# Reading a minibinder interface on a cyclic nucleotide-binding domain-containing protein

A lone glutamate stands out among the leucines, tyrosines and other residues of a mostly helical site on our target, a cyclic nucleotide-binding domain-containing protein. What should a 65-residue minibinder offer such a surface?

The target: MIYEQLRDYIKGRIEVSDESLNTILSYFKPLKHAKNELLVSAGQTSQHTYFVGKGCLRIYYINEEGKDVTRYIAFENQIATALVSFITKAPSAEYIQVIEKSELLYISHEDFNHLLQIVPEWLQFYCRYLERAYVNNTNRLMSFTTMDARERYQLLLKINPTIVKRLPNKIVASYINVSQETLSRLKSKV

The starting binder: MSFNFMDYIILFIIAARIGMTEEELKKEFKKVEKEFKKEGLDDSELFKLIKKIYKYSLSKIRKKQ

This is the structural model for those sequences.
């Protein structure tokens, strides 16, 4: 079930003993949420990291023009966190929204840090997670400065077609930073 | 916080892979420590995380020797 999904996720990323895995998993708690609920709102300190067993979360912010901009989408077997707020304990600039009915595991910041003290493999896992997050954010920033809307849409189809196939146009448009009207044109035959 | 702490976190994570020496890594950590002390943030959870990653990276460099 969901704990086995998290076990497999961690095992796929680091060398870790079964004893250490059992300890890590014992700190994660289950959570179920309906579509459209907010787990984190801008201005709040992010106190949890979330793992998706079923459903979908998105991380978004509202820019200076009042526009919804999706930064990250987490499907099954992925982690979502308002990372800067979680690391610094500063108020989040981002929202975490449940965009499909979801079954999650979560861990508090306190328990996360406790694991860093008592399970050596957890620091290794966290370092790999931080590196991946950095690379992903850098690539996204580069796409907005070096690609036009059509190029960003084509890249999205290549690297994560599930976003386009599974999610509403409103979210997809927010993710590649285009209007829904522009997205409709990009999706149509020309 | 005015400096990009994420760049330092990544530097420390990859330090052994890119061939940083122990002396080079310690020098970079001293820069970070100085910035955090200047801001009064040297007891923050962020600095504690950075220090933990630094020590882990230092250990990896020493084992390569």
């Amino acid at each position: 079930m969901i704990y086995e999904q998290l076990r497999d996720y961690i095992k796929g990323r680091i060398e870790v003993s079964d004893e250490s895995l059992n300890t890590i998993l014992s700190y994660f708690k289950p959570l179920k949420h309906a579509k459209n609920e907010l787990l984190v709102s801008a201005g709040q300190t992010s106190q949890h990291t979330y793992f998706v067993g079923k459903g979908c979360l998105r991380i978004y912010y509202i820019n200076e023009e009042g526009k919804d901009v999706t930064r990250y989408i987490a499907f099954e077997n992925q982690i979502a966190t308002a990372l800067v707020s979680f690391i610094t304990k500063a108020p989040s600039a981002e929202y975490i929204q449940v965009i499909e009915k979801s079954e999650l595991l979560y861990i508090s910041h306190e328990d996360f840090n406790h694991l860093l003290q008592i399970v050596p493999e957890w620091l290794q896992f966290y370092c790999r997670y931080l590196e991946r997050a950095y690379v992903n954010n850098t690539n996204r920033l580069m796409s907005f400065t070096t690609m036009d809307a059509r190029e960003r849409y084509q890249l999205l189809l290549k690297i994560n077609p599930t976003i386009v196939k599974r999610l509403p146009n409103k979210i997809v448009a927010s993710y590649i930073n285009v209007s829904q009207e522009t997205l409709s044109r990009l999706k149509s035959k020309v | 916080m005015s400096f990009n702490f994420m760049d330092y976190i990544i530097l420390f994570i990859i330090a052994a892979r890119i061939g940083m020496t122990e002396e080079e890594l310690k020098k970079e950590f001293k820069k970070v420590e100085k910035e955090f002390k200047k801001e009064g943030l040297d007891d923050s959870e962020l600095f504690k995380l950075i220090k933990k990653i630094y020590k882990y990276s230092l250990s990896k460099i020493r084992k390569k020797q």

Every structure and binding outcome here comes from computation, not measurement. Mutations always refer to the binder, and each variant is compared with the template, the best design so far.

## 1. L46M/L49M

On binder helix 3, L46 rests against target I87 and T88, and L49 against I87 and Y126. Does L46M/L49M make a better or a worse binder?

A far worse one, by prediction. No reliable bound arrangement emerges. Flexible methionine may fit less snugly than branched leucine, though we cannot say which mutation is responsible.

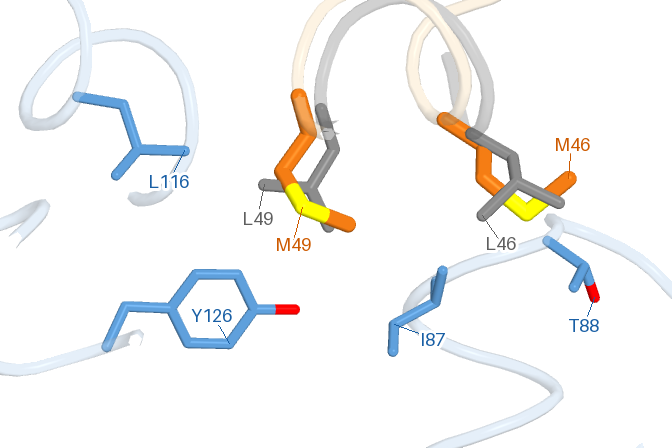
L46M/L49M is shown with old side chains gray, new ones orange, and target I87, T88, L116 and Y126 blue. Throughout, dashed lines are the polar contacts of just the one model drawn; the text follows the consensus of the predictions, so the two can differ.

## 2. L49W

Now change only the leucine facing target I87 and Y126. What should we expect from L49W?

Binding is likely much impaired. The model cannot place the binder confidently, suggesting that tryptophan is too bulky here.

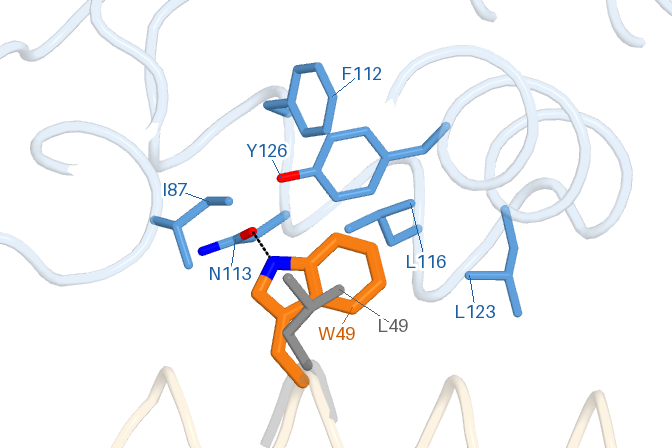
L49W appears with target I87, L116, L123 and Y126.

## 3. I10M

On binder helix 1, I10 leans on target Y134. Does I10M make the association less stable?

No, it is predicted to become more stable. Methionine keeps that contact and adds target E131, probably because its unbranched chain reaches farther. I10M enters the template.

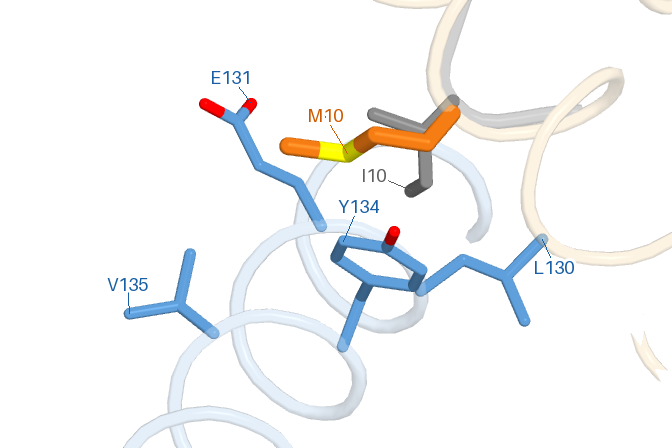
I10M appears with target L130, E131 and Y134.

## 4. I13M/I14H

Binder I13 lies against target C127 and L130, while I14 grazes E131. Is I13M/I14H better or worse?

Far worse, the model says. M13 trades target L130 for E131, H14 hydrogen-bonds to that glutamate, and binder R17 loses its salt bridge to it. The newcomers may be displacing a more valuable interaction.

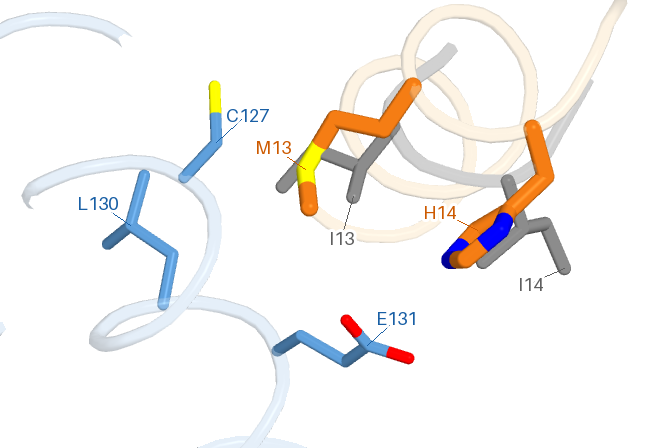
I13M/I14H is drawn beside target C127, L130 and E131.

## 5. I14M/E45R

Binder I14 only brushes target E131; E45, on helix 3, touches target K89 and hydrogen-bonds to N113. How should I14M/E45R fare?

Binding is likely impaired. M14 remains a marginal contact. R45 hydrogen-bonds to the target's F86 backbone and meets I87, K89 and H109, but brings positive charge close to K89. Repulsion plausibly outweighs those gains, although the mutations are not separated.

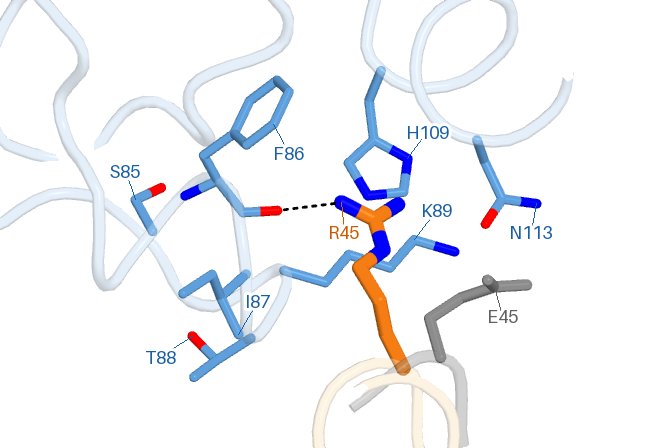
E45R appears with target F86, I87, K89 and H109.

## 6. L49F

Return to binder L49, against target I87 and Y126. Does L49F destabilize the complex?

Yes, predicted stability falls. The ring keeps both partners and adds target L130, but binder E45 loses its hydrogen bond to N113, and binder I53 leaves C127. The extra bulk seems to nudge helix 3 out of position.

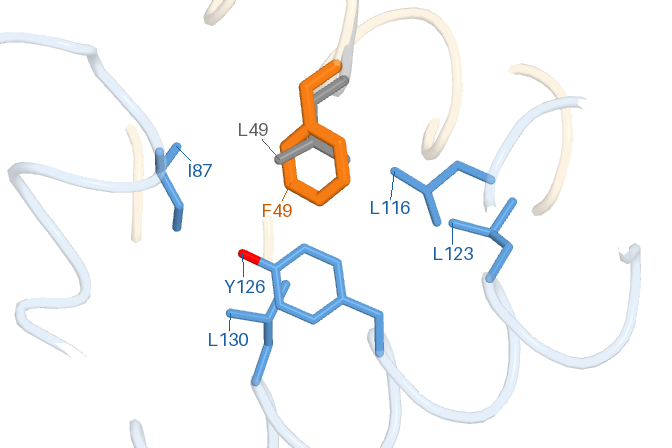
L49F is drawn among target I87, Y126 and L130.

## 7. I13Y/R17K

Binder I13 contacts target C127 and L130, and R17 forms a salt bridge with E131. Does I13Y/R17K help or hurt?

It hurts predicted binding badly. Y13 retains only C127, and K17 finds no lasting partner, perhaps lacking arginine's reach. New packing by binder F5 on target V84, and by binder M6 and I9 on L130, does not compensate.

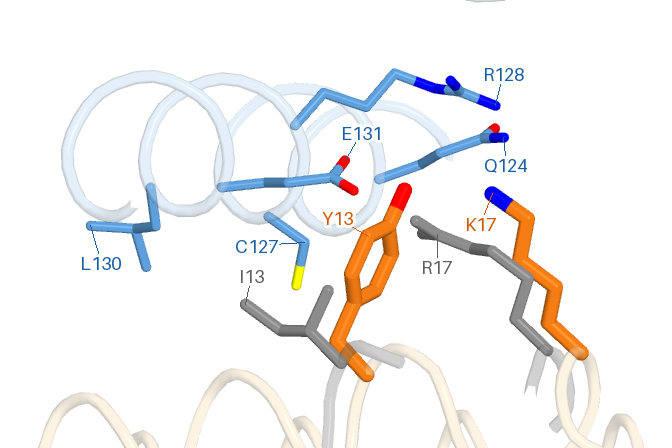
I13Y/R17K appears with target C127, L130 and E131.

## 8. F5T/L49Q

Binder F5, early in helix 1, covers target T88, while L49 meets I87 and Y126. What is your forecast for F5T/L49Q?

Binding is likely far weaker, and no dependable complex is found. Both mutations put polar groups where hydrophobic side chains packed, so either could be costly.

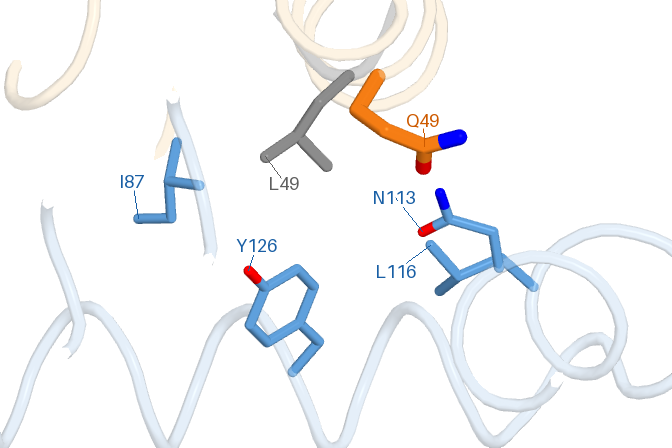
L49Q is overlaid on the template's pose, near target I87, L116 and Y126.

## 9. D7E/I14R

Binder D7 hydrogen-bonds to target Y134, and I14 hardly reaches E131. Does D7E/I14R loosen the association?

No, the computed association tightens. E7 preserves the hydrogen bond, while R14 lies along target E131 and forms a salt bridge with it. Contact with target L130 passes from binder I13 to M10. The new charge pairing is a plausible explanation, but neither mutation is tested alone. Both join the template.

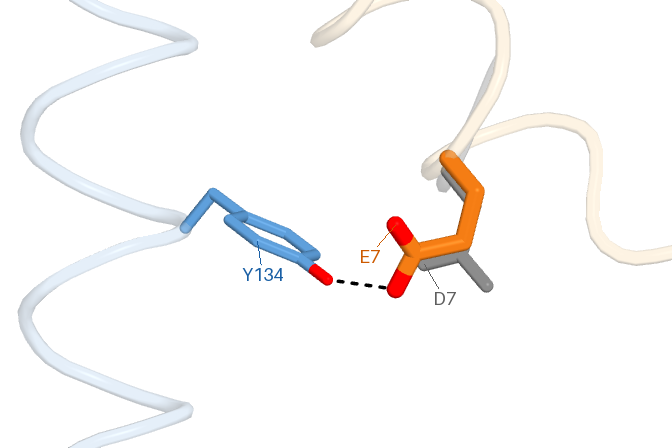
D7E is drawn beside target Y134.

## 10. R17Q/E45N

Binder R17 pairs with target E131; E45 touches target K89 and hydrogen-bonds to N113. Is R17Q/E45N a better or a worse binder?

A much worse one, as modelled. Q17 holds no steady contact, and N45 merely skims target I87, K89 and H109. Neutral amides presumably forfeit the attraction to the target's charges.

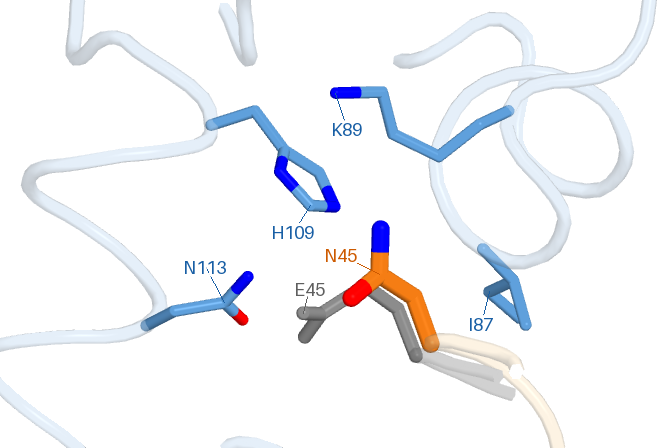
E45N appears with target I87, K89, H109 and N113.

## 11. M10W/I13Y

Binder M10 now spans target L130, E131 and Y134, with I13 on C127. Where should M10W/I13Y stand relative to the template?

Far below it in expected binding. Its placement on the target is uncertain; the large rings may keep helix 1 from settling.

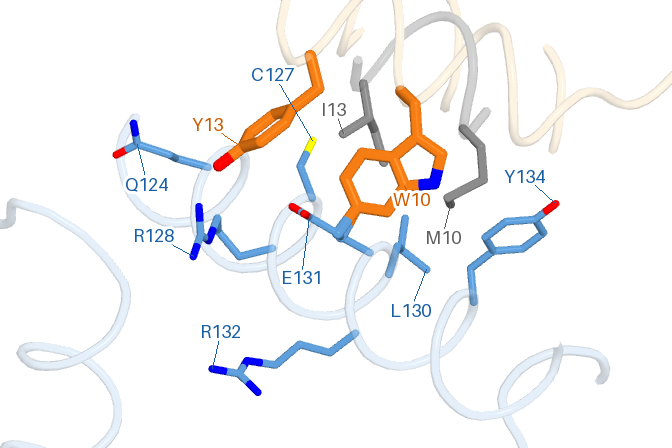
M10W/I13Y is drawn among target C127, L130, E131 and Y134.

## 12. I18D/V32A

Neither I18 on binder helix 1 nor V32 on helix 2 consistently touches the target. Does I18D/V32A make the complex less stable?

No, predicted stability rises, and the template takes both mutations. Neither new residue engages the target. Elsewhere, binder F5 gains target V84, and E45 loses its hydrogen bond to N113. These contacts do not explain the improvement.

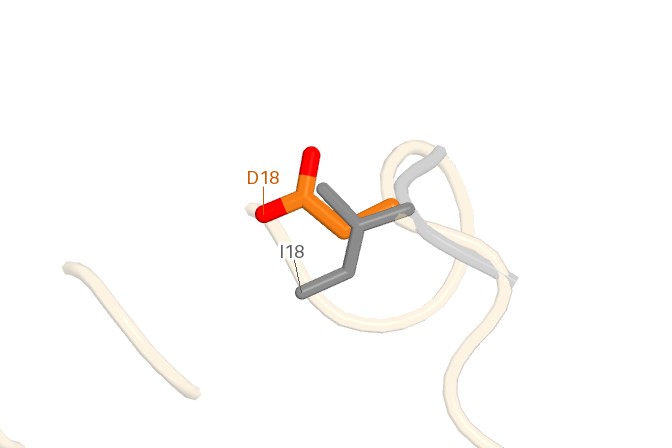
I18D is shown with no target residue close enough to draw.

## 13. I13F/R17Y

Binder I13 sits on target C127, and R17 pairs with E131. Does I13F/R17Y improve or worsen the binder?

The prediction is far worse, with no trustworthy binding geometry. Crowding at position 13 and loss of charge at 17 are both reasonable suspects.

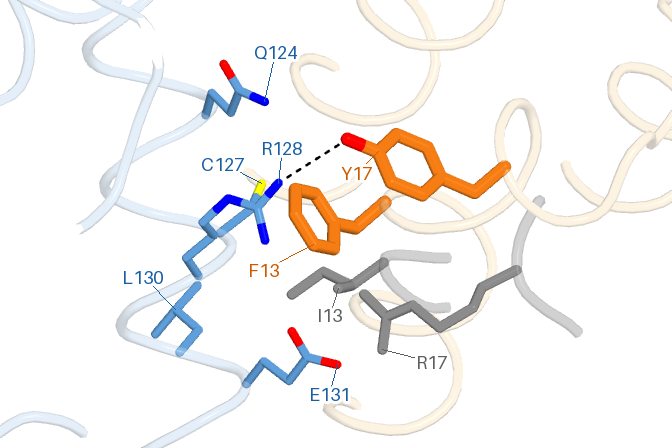
I13F/R17Y appears with target C127, L130 and E131.

## 14. K52I/Y56N

On binder helix 3, K52 touches target L116 and L123, and Y56 also meets L123. What should K52I/Y56N do?

Binding is likely comparable, so the template stays. Both new residues contact target L123, though position 52 lets go of L116. This patch appears tolerant, unless opposing effects cancel.

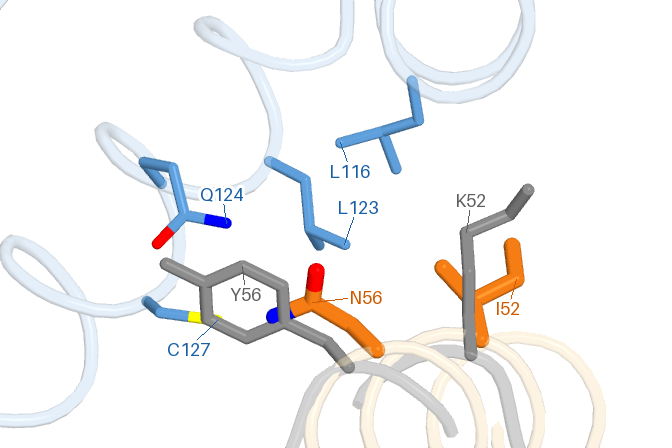
K52I/Y56N is drawn beside target L116, L123 and Q124.

## 15. L49V

Binder L49 still nestles against target I87 and Y126. Does shortening it with L49V weaken the association?

Yes, sharply, according to the model, which finds no convincing bound position. Valine may fall short of leucine's partners, and it favors helices less. Since larger residues also lose, shape seems to matter beyond hydrophobicity.

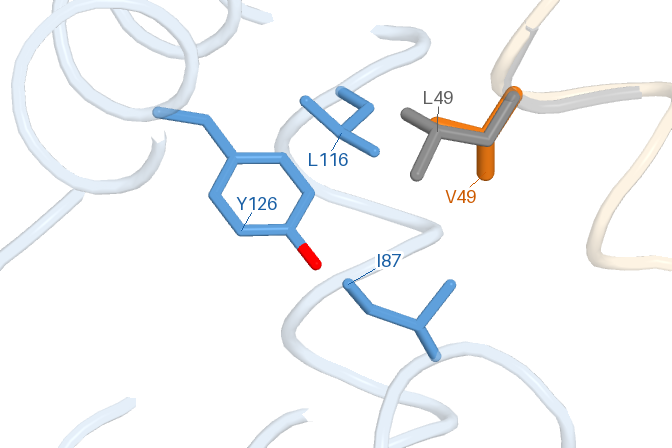
L49V is overlaid on the template's pose, near target I87, L116 and Y126.

## 16. E45D/K52M

Binder E45 now simply rests against target K89, and K52 against L116 and L123. Is E45D/K52M better or worse?

Better, by prediction, and both mutations are kept. D45 forms a salt bridge with target K89 and touches H109, while M52 retains L116. Binder L46 gives up target T88, and L49 gives up I87. The shorter acid may position its charge better, though methionine could also contribute.

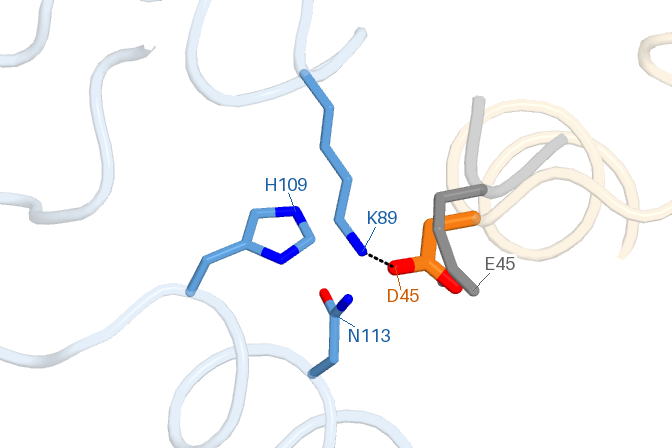
E45D appears with target K89, H109 and N113.

## 17. M10W/M52I

Binder M10 lies across target L130, E131 and Y134, and M52 against L116. What outcome do you expect for M10W/M52I?

Binding is likely severely impaired, with no reliable docked structure. Tryptophan at 10 is the stronger suspect: it also features in variant 11, whereas isoleucine at 52 is tolerated in variant 14. Neither comparison isolates it.

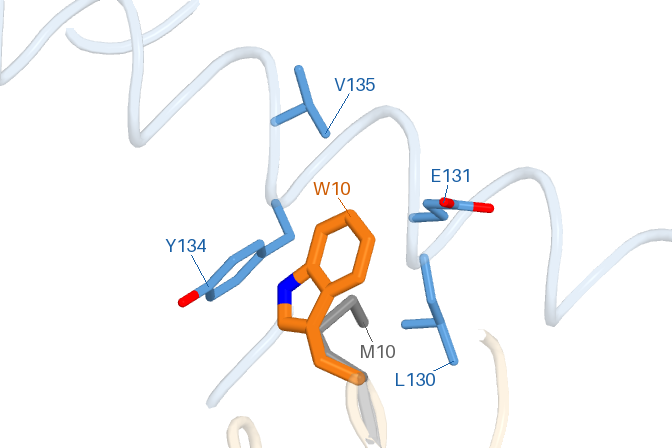
M10W is overlaid on the template's pose, near target L130, E131 and Y134.

## What does this target want?

The best design is variant 16, carrying D7E/I10M/I14R/I18D/V32A/E45D/K52M. It is predicted to bind far better than the start, with a confidently modelled interface.

Its sequence: MSFNFMEYIMLFIRAARDGMTEEELKKEFKKAEKEFKKEGLDDSDLFKLIKMIYKYSLSKIRKKQ

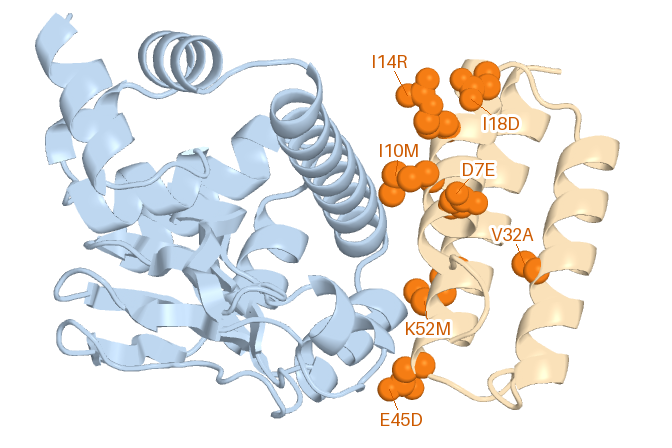
The final complex shows the target pale blue, the binder pale orange, and side chains that differ from the start as orange spheres.

The predictions favor close hydrophobic packing from binder helices 1 and 3. On helix 1, F5 covers target I87 and T88, M6 meets Y134, and I13 meets C127 and E131. Flexible methionine at 10, spanning target L130, E131 and Y134, is the only improvement demonstrated alone. On helix 3, L46, L49, M52, I53 and Y56 meet target I87, Y126, L116, C127 and L123, respectively. Position 49 prefers leucine to everything tried, while 52 and 56 seem more forgiving.

Around that packing, the predictions favor complementary charges: arginines at binder positions 14 and 17 for target E131, and an acid at 45, aspartate in the best design, for target K89. They argue against aromatic rings at binder positions 10, 13 and 49, against replacing R17, and against a neutral or positive residue at 45, though much of that evidence comes from paired mutations.